# Editing a nanobody against a Curtobacterium CdiI domain protein

A binder that covers a mixed protein surface has to bury nonpolar side chains while giving nearby polar groups a substitute for the water they lose. This site on a CdiI immunity protein domain-containing protein from Curtobacterium poses that problem: its helices and loops place alanine, valine, leucine and aromatic rings among amides and charges of both signs.

Target sequence: MNDSERRAVVAEIPHLRNLLGAVFNYDWDLDFEDAEAAYASVLDDLDPEARAVYLREAQVLERELTTEAEVQAFLNFVGSGLAPSVHLGVPLAEWPSSLTRRIGEST

Starting nanobody sequence: EVQLVESGGGLVQPGRSLTLSCAASGFTFSYVLMGWYRQAPGKQRELVAAILRKFTRYADSVKGRFTISRDNAKNSIYLQMNSLRPEDTALYYCAANIADPEMTTYWGQGTQVTVSS

All structures and outcomes here are computer predictions of binding, and none has been measured. Residues are numbered sequentially along each chain, without an antibody numbering scheme.

In the starting binder, Y31 of CDR1 lies against target H15 and A50, and L33 against target N18. In CDR2, L52 meets target V42, R53 hydrogen-bonds to the target backbone, K54 pairs with target D45, F55 rests on target V23 and F32, and R57 engages target N25 and D31. In CDR3, A99 and M103 reach target P14. Each round edits the best design so far.

## Round 1: F55->Y/M103->I

F55->Y/M103->I ranks far lower than the starting design. Before the edits, binder F55 touches target V23 and F32, and binder M103 touches target P14 and R17. The variant cannot be placed reliably, so its contacts are unknown. A hydroxyl may be costly among nonpolar neighbours, but either edit could be responsible, and both are dropped.

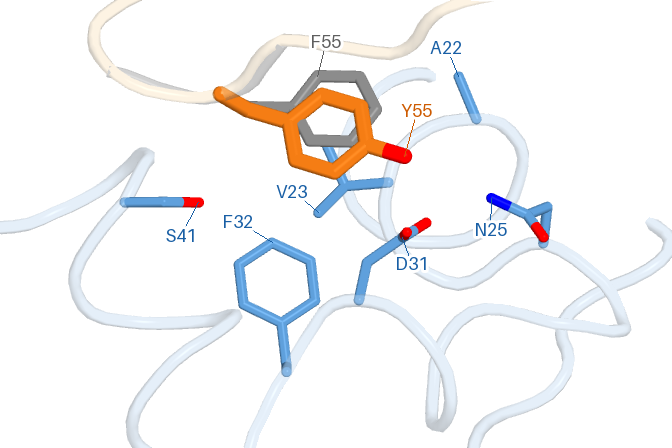
F55->Y laid onto the earlier pose near target V23 and F32, with the old side chain gray, the new one orange and target residues blue. Each close-up shows one of several predicted models, with close polar atoms joined by dashes; a bond that most other predictions lack is treated as absent in the text.

## Round 2: K54->R/F55->W

Predicted affinity increases with K54->R/F55->W, and both edits are carried forward. Binder R54 keeps the backbone hydrogen bond to target S41 and the salt bridge to D45, and now also leans against that aspartate. Binder W55 adds target A22 to V23 and F32, suggesting that the larger ring covers this patch more fully. Binder L52 and N97 also gain contact with target N18. This round alone cannot divide the credit.

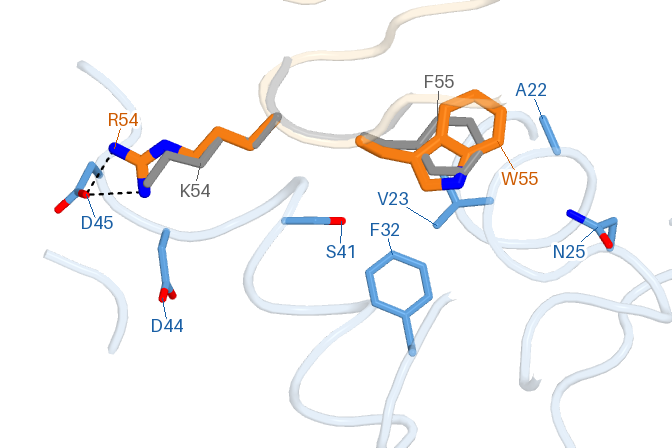
K54->R/F55->W with target A22, V23, F32, S41 and D45.

## Round 3: R54->H/M103->D

R54->H/M103->D leaves the prediction about level and is not kept. Binder H54 holds target S41 but gives up the salt bridge to D45, while binder D103 exchanges methionine's contact with target P14 for a salt bridge to R17. Hydrogen bonds to target N18, N25 and D45 also disappear. The gains and losses may offset one another.

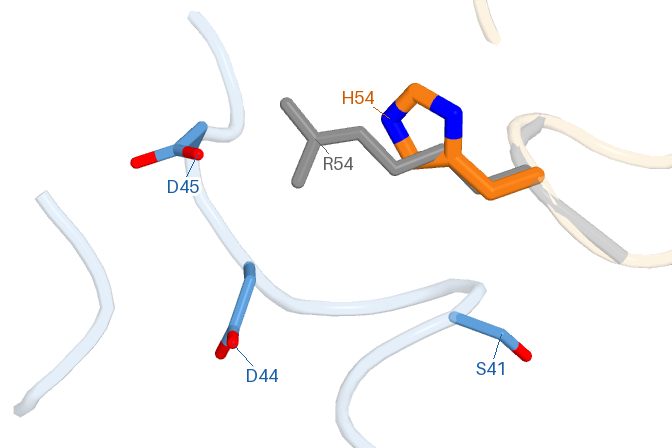
R54->H beside target S41, D44 and D45.

## Round 4: A99->Y

With A99->Y, the design ranks about the same, so alanine stays. The tyrosine touches target A22 in place of P14 and H15, and binder R57 and N97 lose their hydrogen bonds to target N25 and N18. The extra bulk appears to relocate contact without a net benefit.

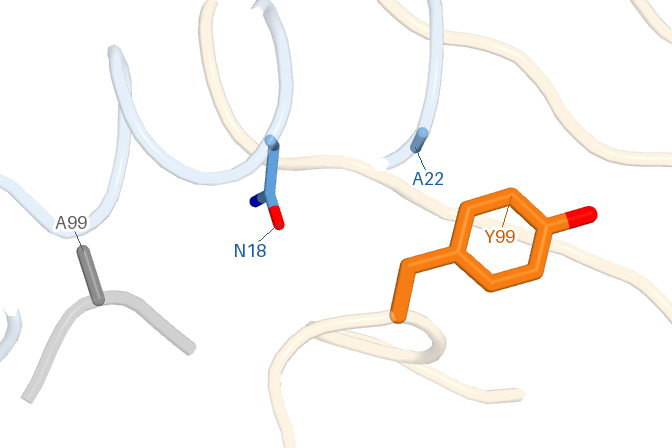
A99->Y near target N18 and A22, with the old binder laid onto the new pose.

## Round 5: Y31->L

Y31->L comes out ahead in the prediction and joins the best design so far. Leucine retains the contacts with target H15, A50 and V53 and also reaches target Y54, although binder N97 loses its hydrogen bond to target N18. A branched aliphatic side chain may fit between these helical residues more closely than a flat ring.

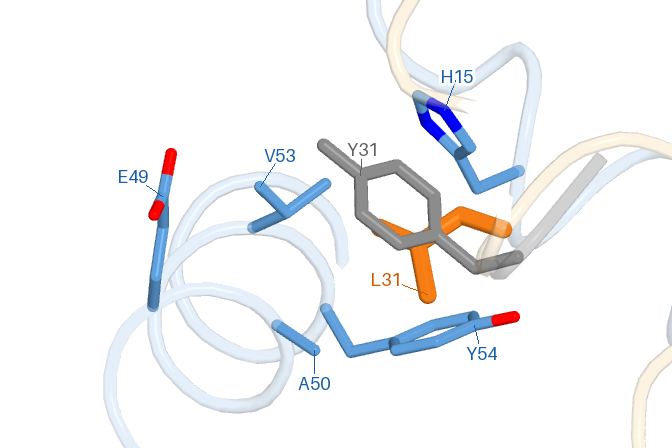
Y31->L among target H15, A50, V53 and Y54.

## Round 6: L31->W

L31->W is expected to hurt binding, and leucine is retained. Tryptophan still meets target H15, A50 and V53 but, like the original tyrosine, misses target Y54. Shape therefore seems to matter more here than the amount of hydrophobic surface.

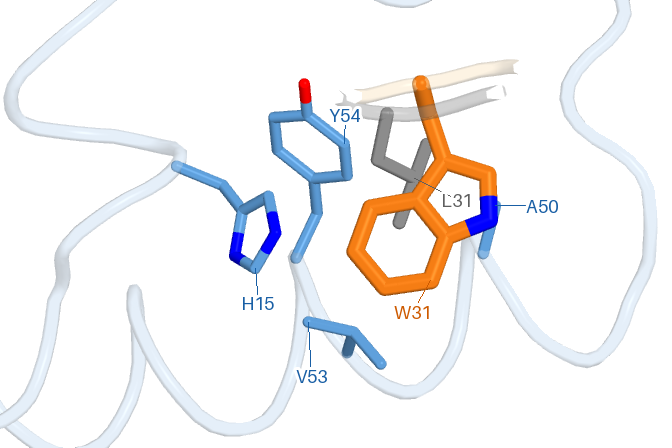
L31->W with target H15, A50, V53 and Y54.

## Round 7: W55->I

Predicted affinity decreases sharply with W55->I, which is discarded. Isoleucine touches target V23, F32 and S41 but no longer A22. Its neighbours change too: binder L52 leaves target V42, and binder R54 loses its backbone hydrogen bond with target S41. New hydrogen bonds to the backbone of target A22 and A40 do not compensate. The broad indole ring may both cover the patch and hold CDR2 in position.

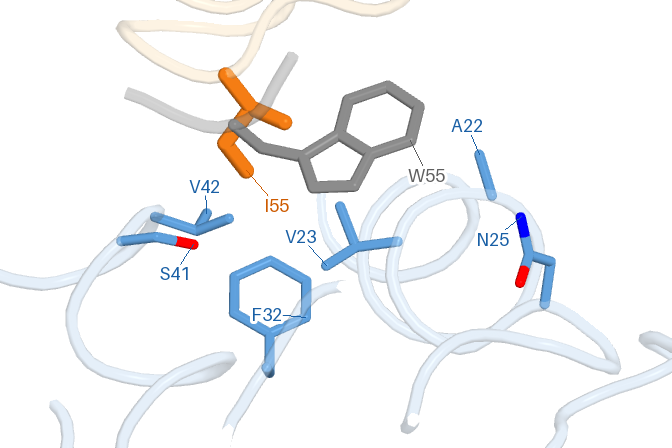
W55->I near target A22, V23, F32 and S41.

## Round 8: L31->I/R53->K

L31->I/R53->K makes little difference to the ranking, and neither edit is adopted. Binder I31 loses target Y54. Where binder R53 hydrogen-bonds to the backbone of target V42, D44 and D45, lysine keeps only the bond to D44, while lying against S41 and V42. Both edits conserve chemical character, but the thinner contacts do not explain the unchanged result.

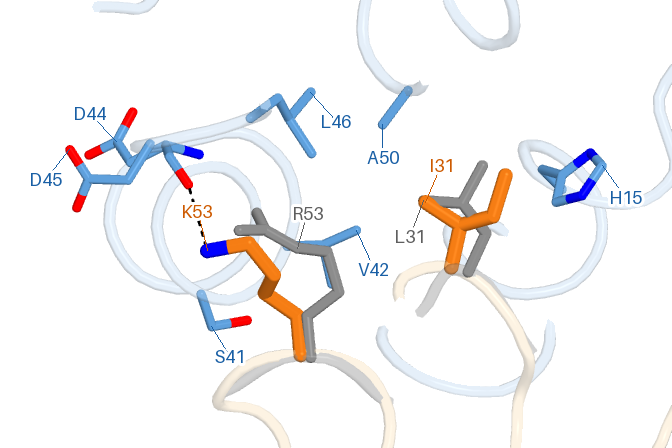
L31->I/R53->K with target H15, V42, D44, D45 and A50.

## Round 9: R54->K

The reversion R54->K comes out about even, so arginine remains. Lysine preserves the backbone hydrogen bond to target S41 and the salt bridge to D45, losing only the additional packing against D45. Since the two cations appear interchangeable, the gain in round 2 probably comes from binder W55.

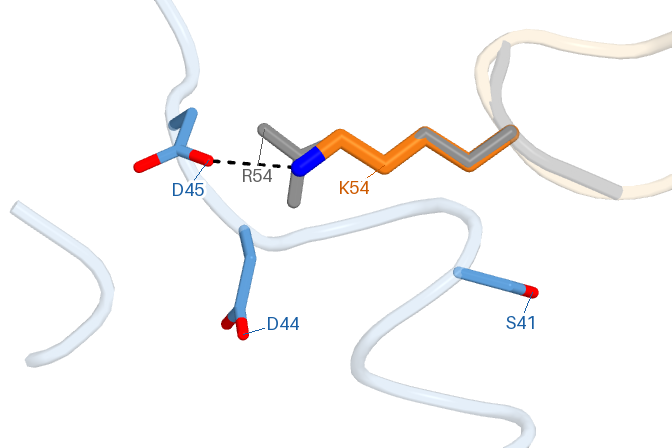
R54->K beside target S41, D44 and D45.

## Round 10: D100->T

Predicted affinity is essentially unchanged by D100->T, and the edit is set aside. Binder D100 only grazes target P14, and threonine finds no lasting partner, as might be expected for a position at the rim of this design's interface.

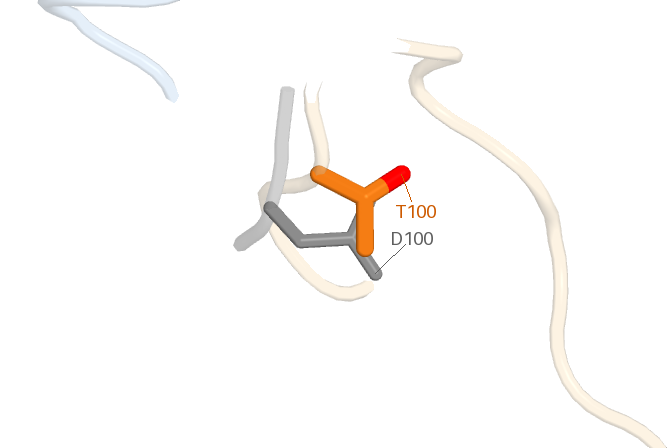
D100->T, with no target residue close enough to be drawn.

## Round 11: R53->D/R57->K

R53->D/R57->K falls far behind in the prediction and is dropped. Binder D53 loses arginine's hydrogen bonds to the backbone of target V42, D44 and D45, and only skims that segment. Binder K57 loses the hydrogen bond to target N25. A short carboxylate cannot donate to backbone carbonyls and may be repelled by the target's aspartates, although its effect is not separated from that of the lysine.

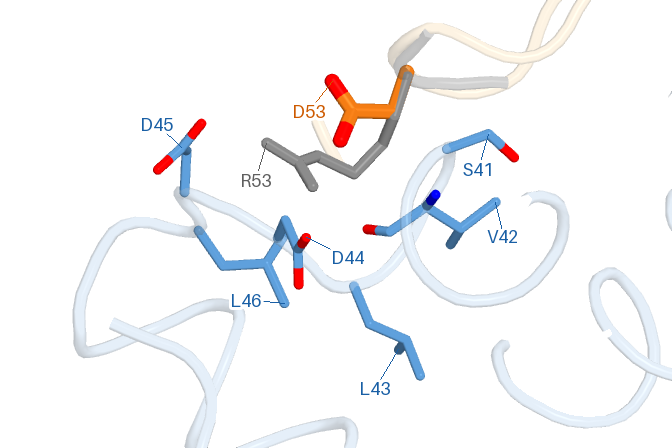
R53->D beside the target segment from S41 to L46.

## Round 12: W55->L/D100->V

W55->L/D100->V ranks much lower, leaving the best design so far unchanged. Binder L55 keeps target V23 and F32 but loses A22, and binder R57 gains backbone hydrogen bonds to target A22 and V23. Binder V100 makes no persistent contact. Rounds 7 and 10 point to loss of the ring as the likelier cause, though valine is not tested alone.

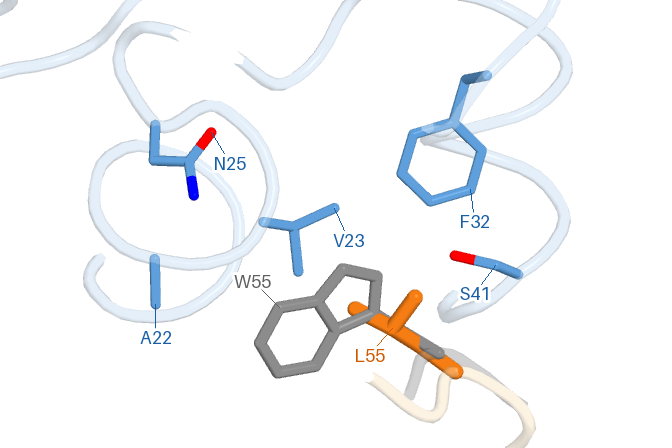
W55->L near target A22, V23 and F32.

## Round 13: R53->H/A99->Y

R53->H/A99->Y is expected to help binding, and both edits are kept. Binder H53 gives up the backbone hydrogen bonds, stays against target V42 and L46, and gains both packing and a hydrogen bond with target Y54. Binder position 99 moves its contact from target P14 to A22. A compact polar ring may suit the partly nonpolar surroundings of position 53. The neutral result for A99->Y in round 4 supports that reading, but comes from an earlier design, so a joint effect remains possible.

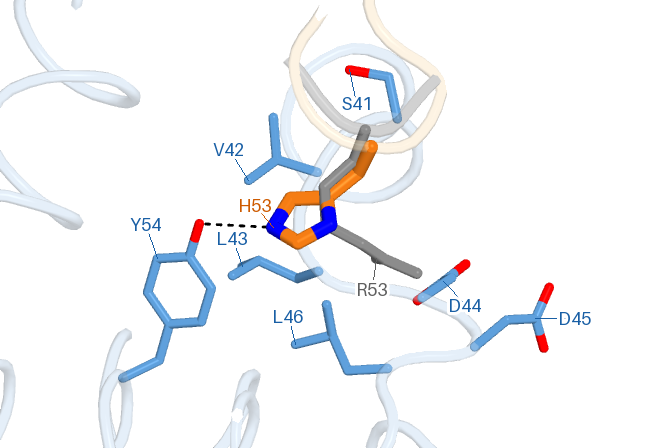
R53->H with target V42, L46 and Y54.

## Round 14: S30->D/L52->F

The ranking hardly moves with S30->D/L52->F, and the pair is not retained. Binder D30 replaces a hydrogen bond to target D47 with a close approach of like charges. Binder F52 adds target N18 and V23 to V42, while binder H53 loses target L46 and binder E102 reaches target R7. Added packing may balance repulsion, or both may matter little.

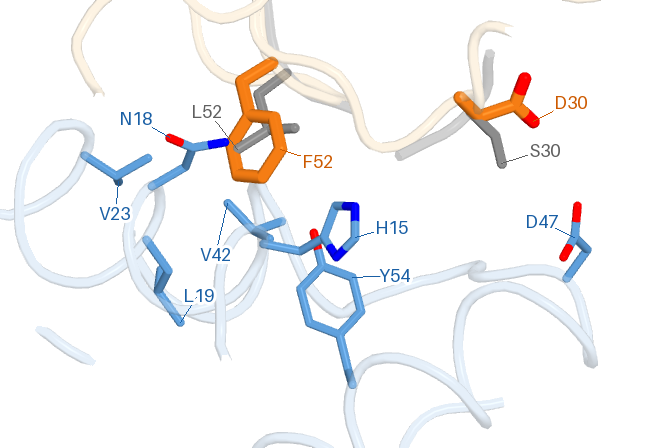
S30->D/L52->F with target N18, V23, V42 and D47.

## Round 15: P101->D

P101->D is expected neither to help nor to hurt, and proline stays. Binder P101 only brushes target R17, and aspartate forms no stable contact, while binder Y99 loses target A22. Placing an acid near an arginine does not guarantee a salt bridge.

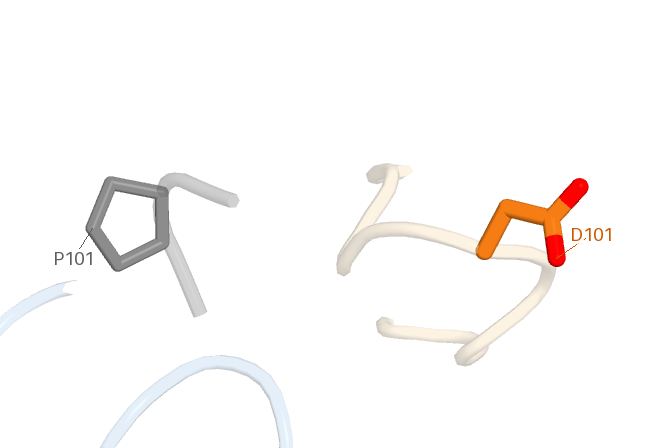
P101->D, with the old binder laid onto the new pose and no target residue near enough to be drawn.

## Round 16: L31->M/L33->I

L31->M/L33->I ranks alongside the best design so far without replacing it. Binder M31 reaches the same target residues as leucine, including Y54, and binder I33 remains against target N18. Both positions seem to tolerate nonpolar side chains of similar size.

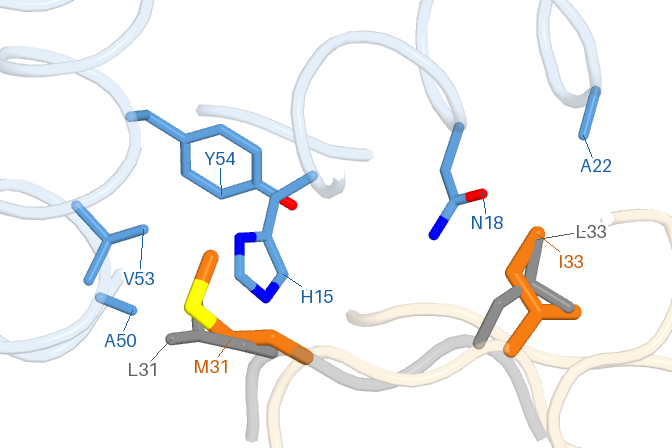
L31->M/L33->I with target H15, N18, A50, V53 and Y54.

## Round 17: R54->Y/W55->E

R54->Y/W55->E causes a large decrease in predicted affinity and is discarded. The variant has no dependable modelled position from which to read contacts. The edits remove the cation that pairs with target D45 and put an acid where the indole covers target A22, V23 and F32. Either change could plausibly disrupt the interface.

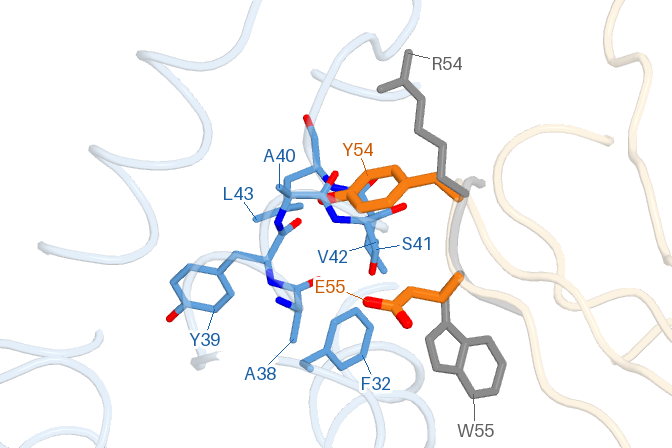
R54->Y/W55->E laid onto the earlier pose near target F32, S41 and V42.

## Round 18: S30->E/V32->T

S30->E/V32->T ranks higher, and both edits are carried forward. Where binder S30 hydrogen-bonds to target D47, glutamate bonds to that residue's backbone and lies along D47 and A50, despite the nearby like charge. Its length may allow contacts that aspartate cannot make in round 14. Binder D100 also gains contact with target R17. Binder position 32 has no steady partner before or after, but an indirect contribution from threonine cannot be excluded.

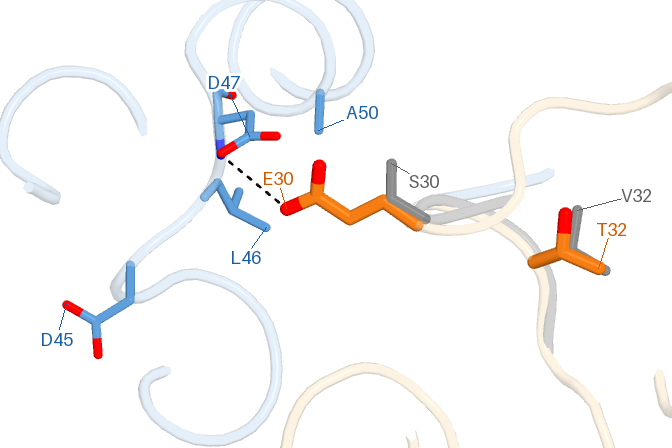
S30->E/V32->T with target D45, L46, D47 and A50.

## Round 19: E30->N/L33->H

E30->N/L33->H comes out far behind in the prediction and is not kept. Binder N30 hydrogen-bonds to target D47 but lacks glutamate's packing against D47 and A50. Binder H33 scarcely reaches target N18, on which leucine rests. Binder H53 also loses its packing against target Y54, and binder Y99 shifts from target R17 and G21 to P14. The disturbance is widespread and cannot be assigned to one edit.

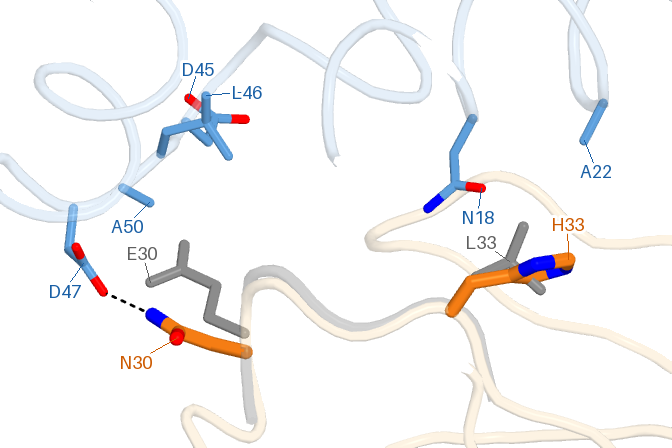
E30->N/L33->H with target N18, A22, D47 and A50.

## The resulting design

The best design overall is the one from round 18: EVQLVESGGGLVQPGRSLTLSCAASGFTFELTLMGWYRQAPGKQRELVAAILHRWTRYADSVKGRFTISRDNAKNSIYLQMNSLRPEDTALYYCAANIYDPEMTTYWGQGTQVTVSS

It carries S30->E/Y31->L/V32->T/R53->H/K54->R/F55->W/A99->Y, ranks far higher than the start, and has a confidently predicted interface.

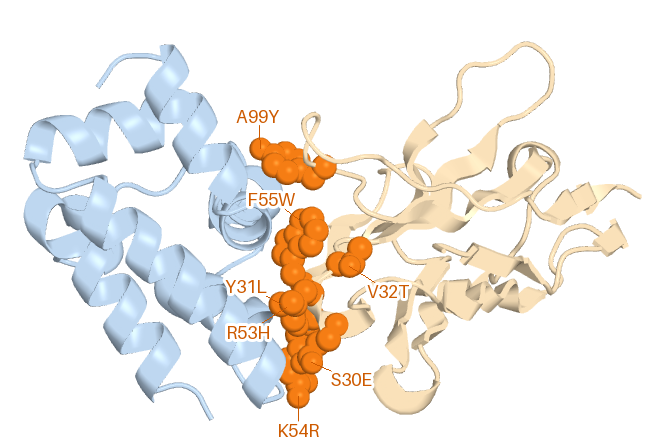
The whole final complex, with the target pale blue, the binder pale orange and side chains that differ from the start as orange spheres.

## What this target wants from a binder

The predictions favor an interface built around CDR2, with a large aromatic side chain at binder position 55 covering target A22, V23 and F32. Tryptophan fares best among those tried. Beside it, either arginine or lysine at position 54 pairs with target D45 while its backbone bonds to target S41. Histidine at position 53, adopted together with Y99, engages target V42, L46 and Y54, and binder L52 and R57 hold target V42 and N25.

In CDR1, the predictions favor a medium-sized aliphatic residue at position 31, facing target H15, A50, V53 and Y54, and accept leucine or isoleucine at position 33 against target N18. Binder E30 is favored in combination with T32. CDR3 covers target P14, R17, G21 and A22, with binder D100 finally forming a salt bridge to R17, although single edits in this loop change little.

The clearest things to avoid are an aliphatic replacement for binder W55 and a bulky ring at position 31. Acids at binder positions 53 and 55, along with the pairs F55->Y/M103->I and E30->N/L33->H, also accompany large predicted losses, though each of those warnings rests on edits made together.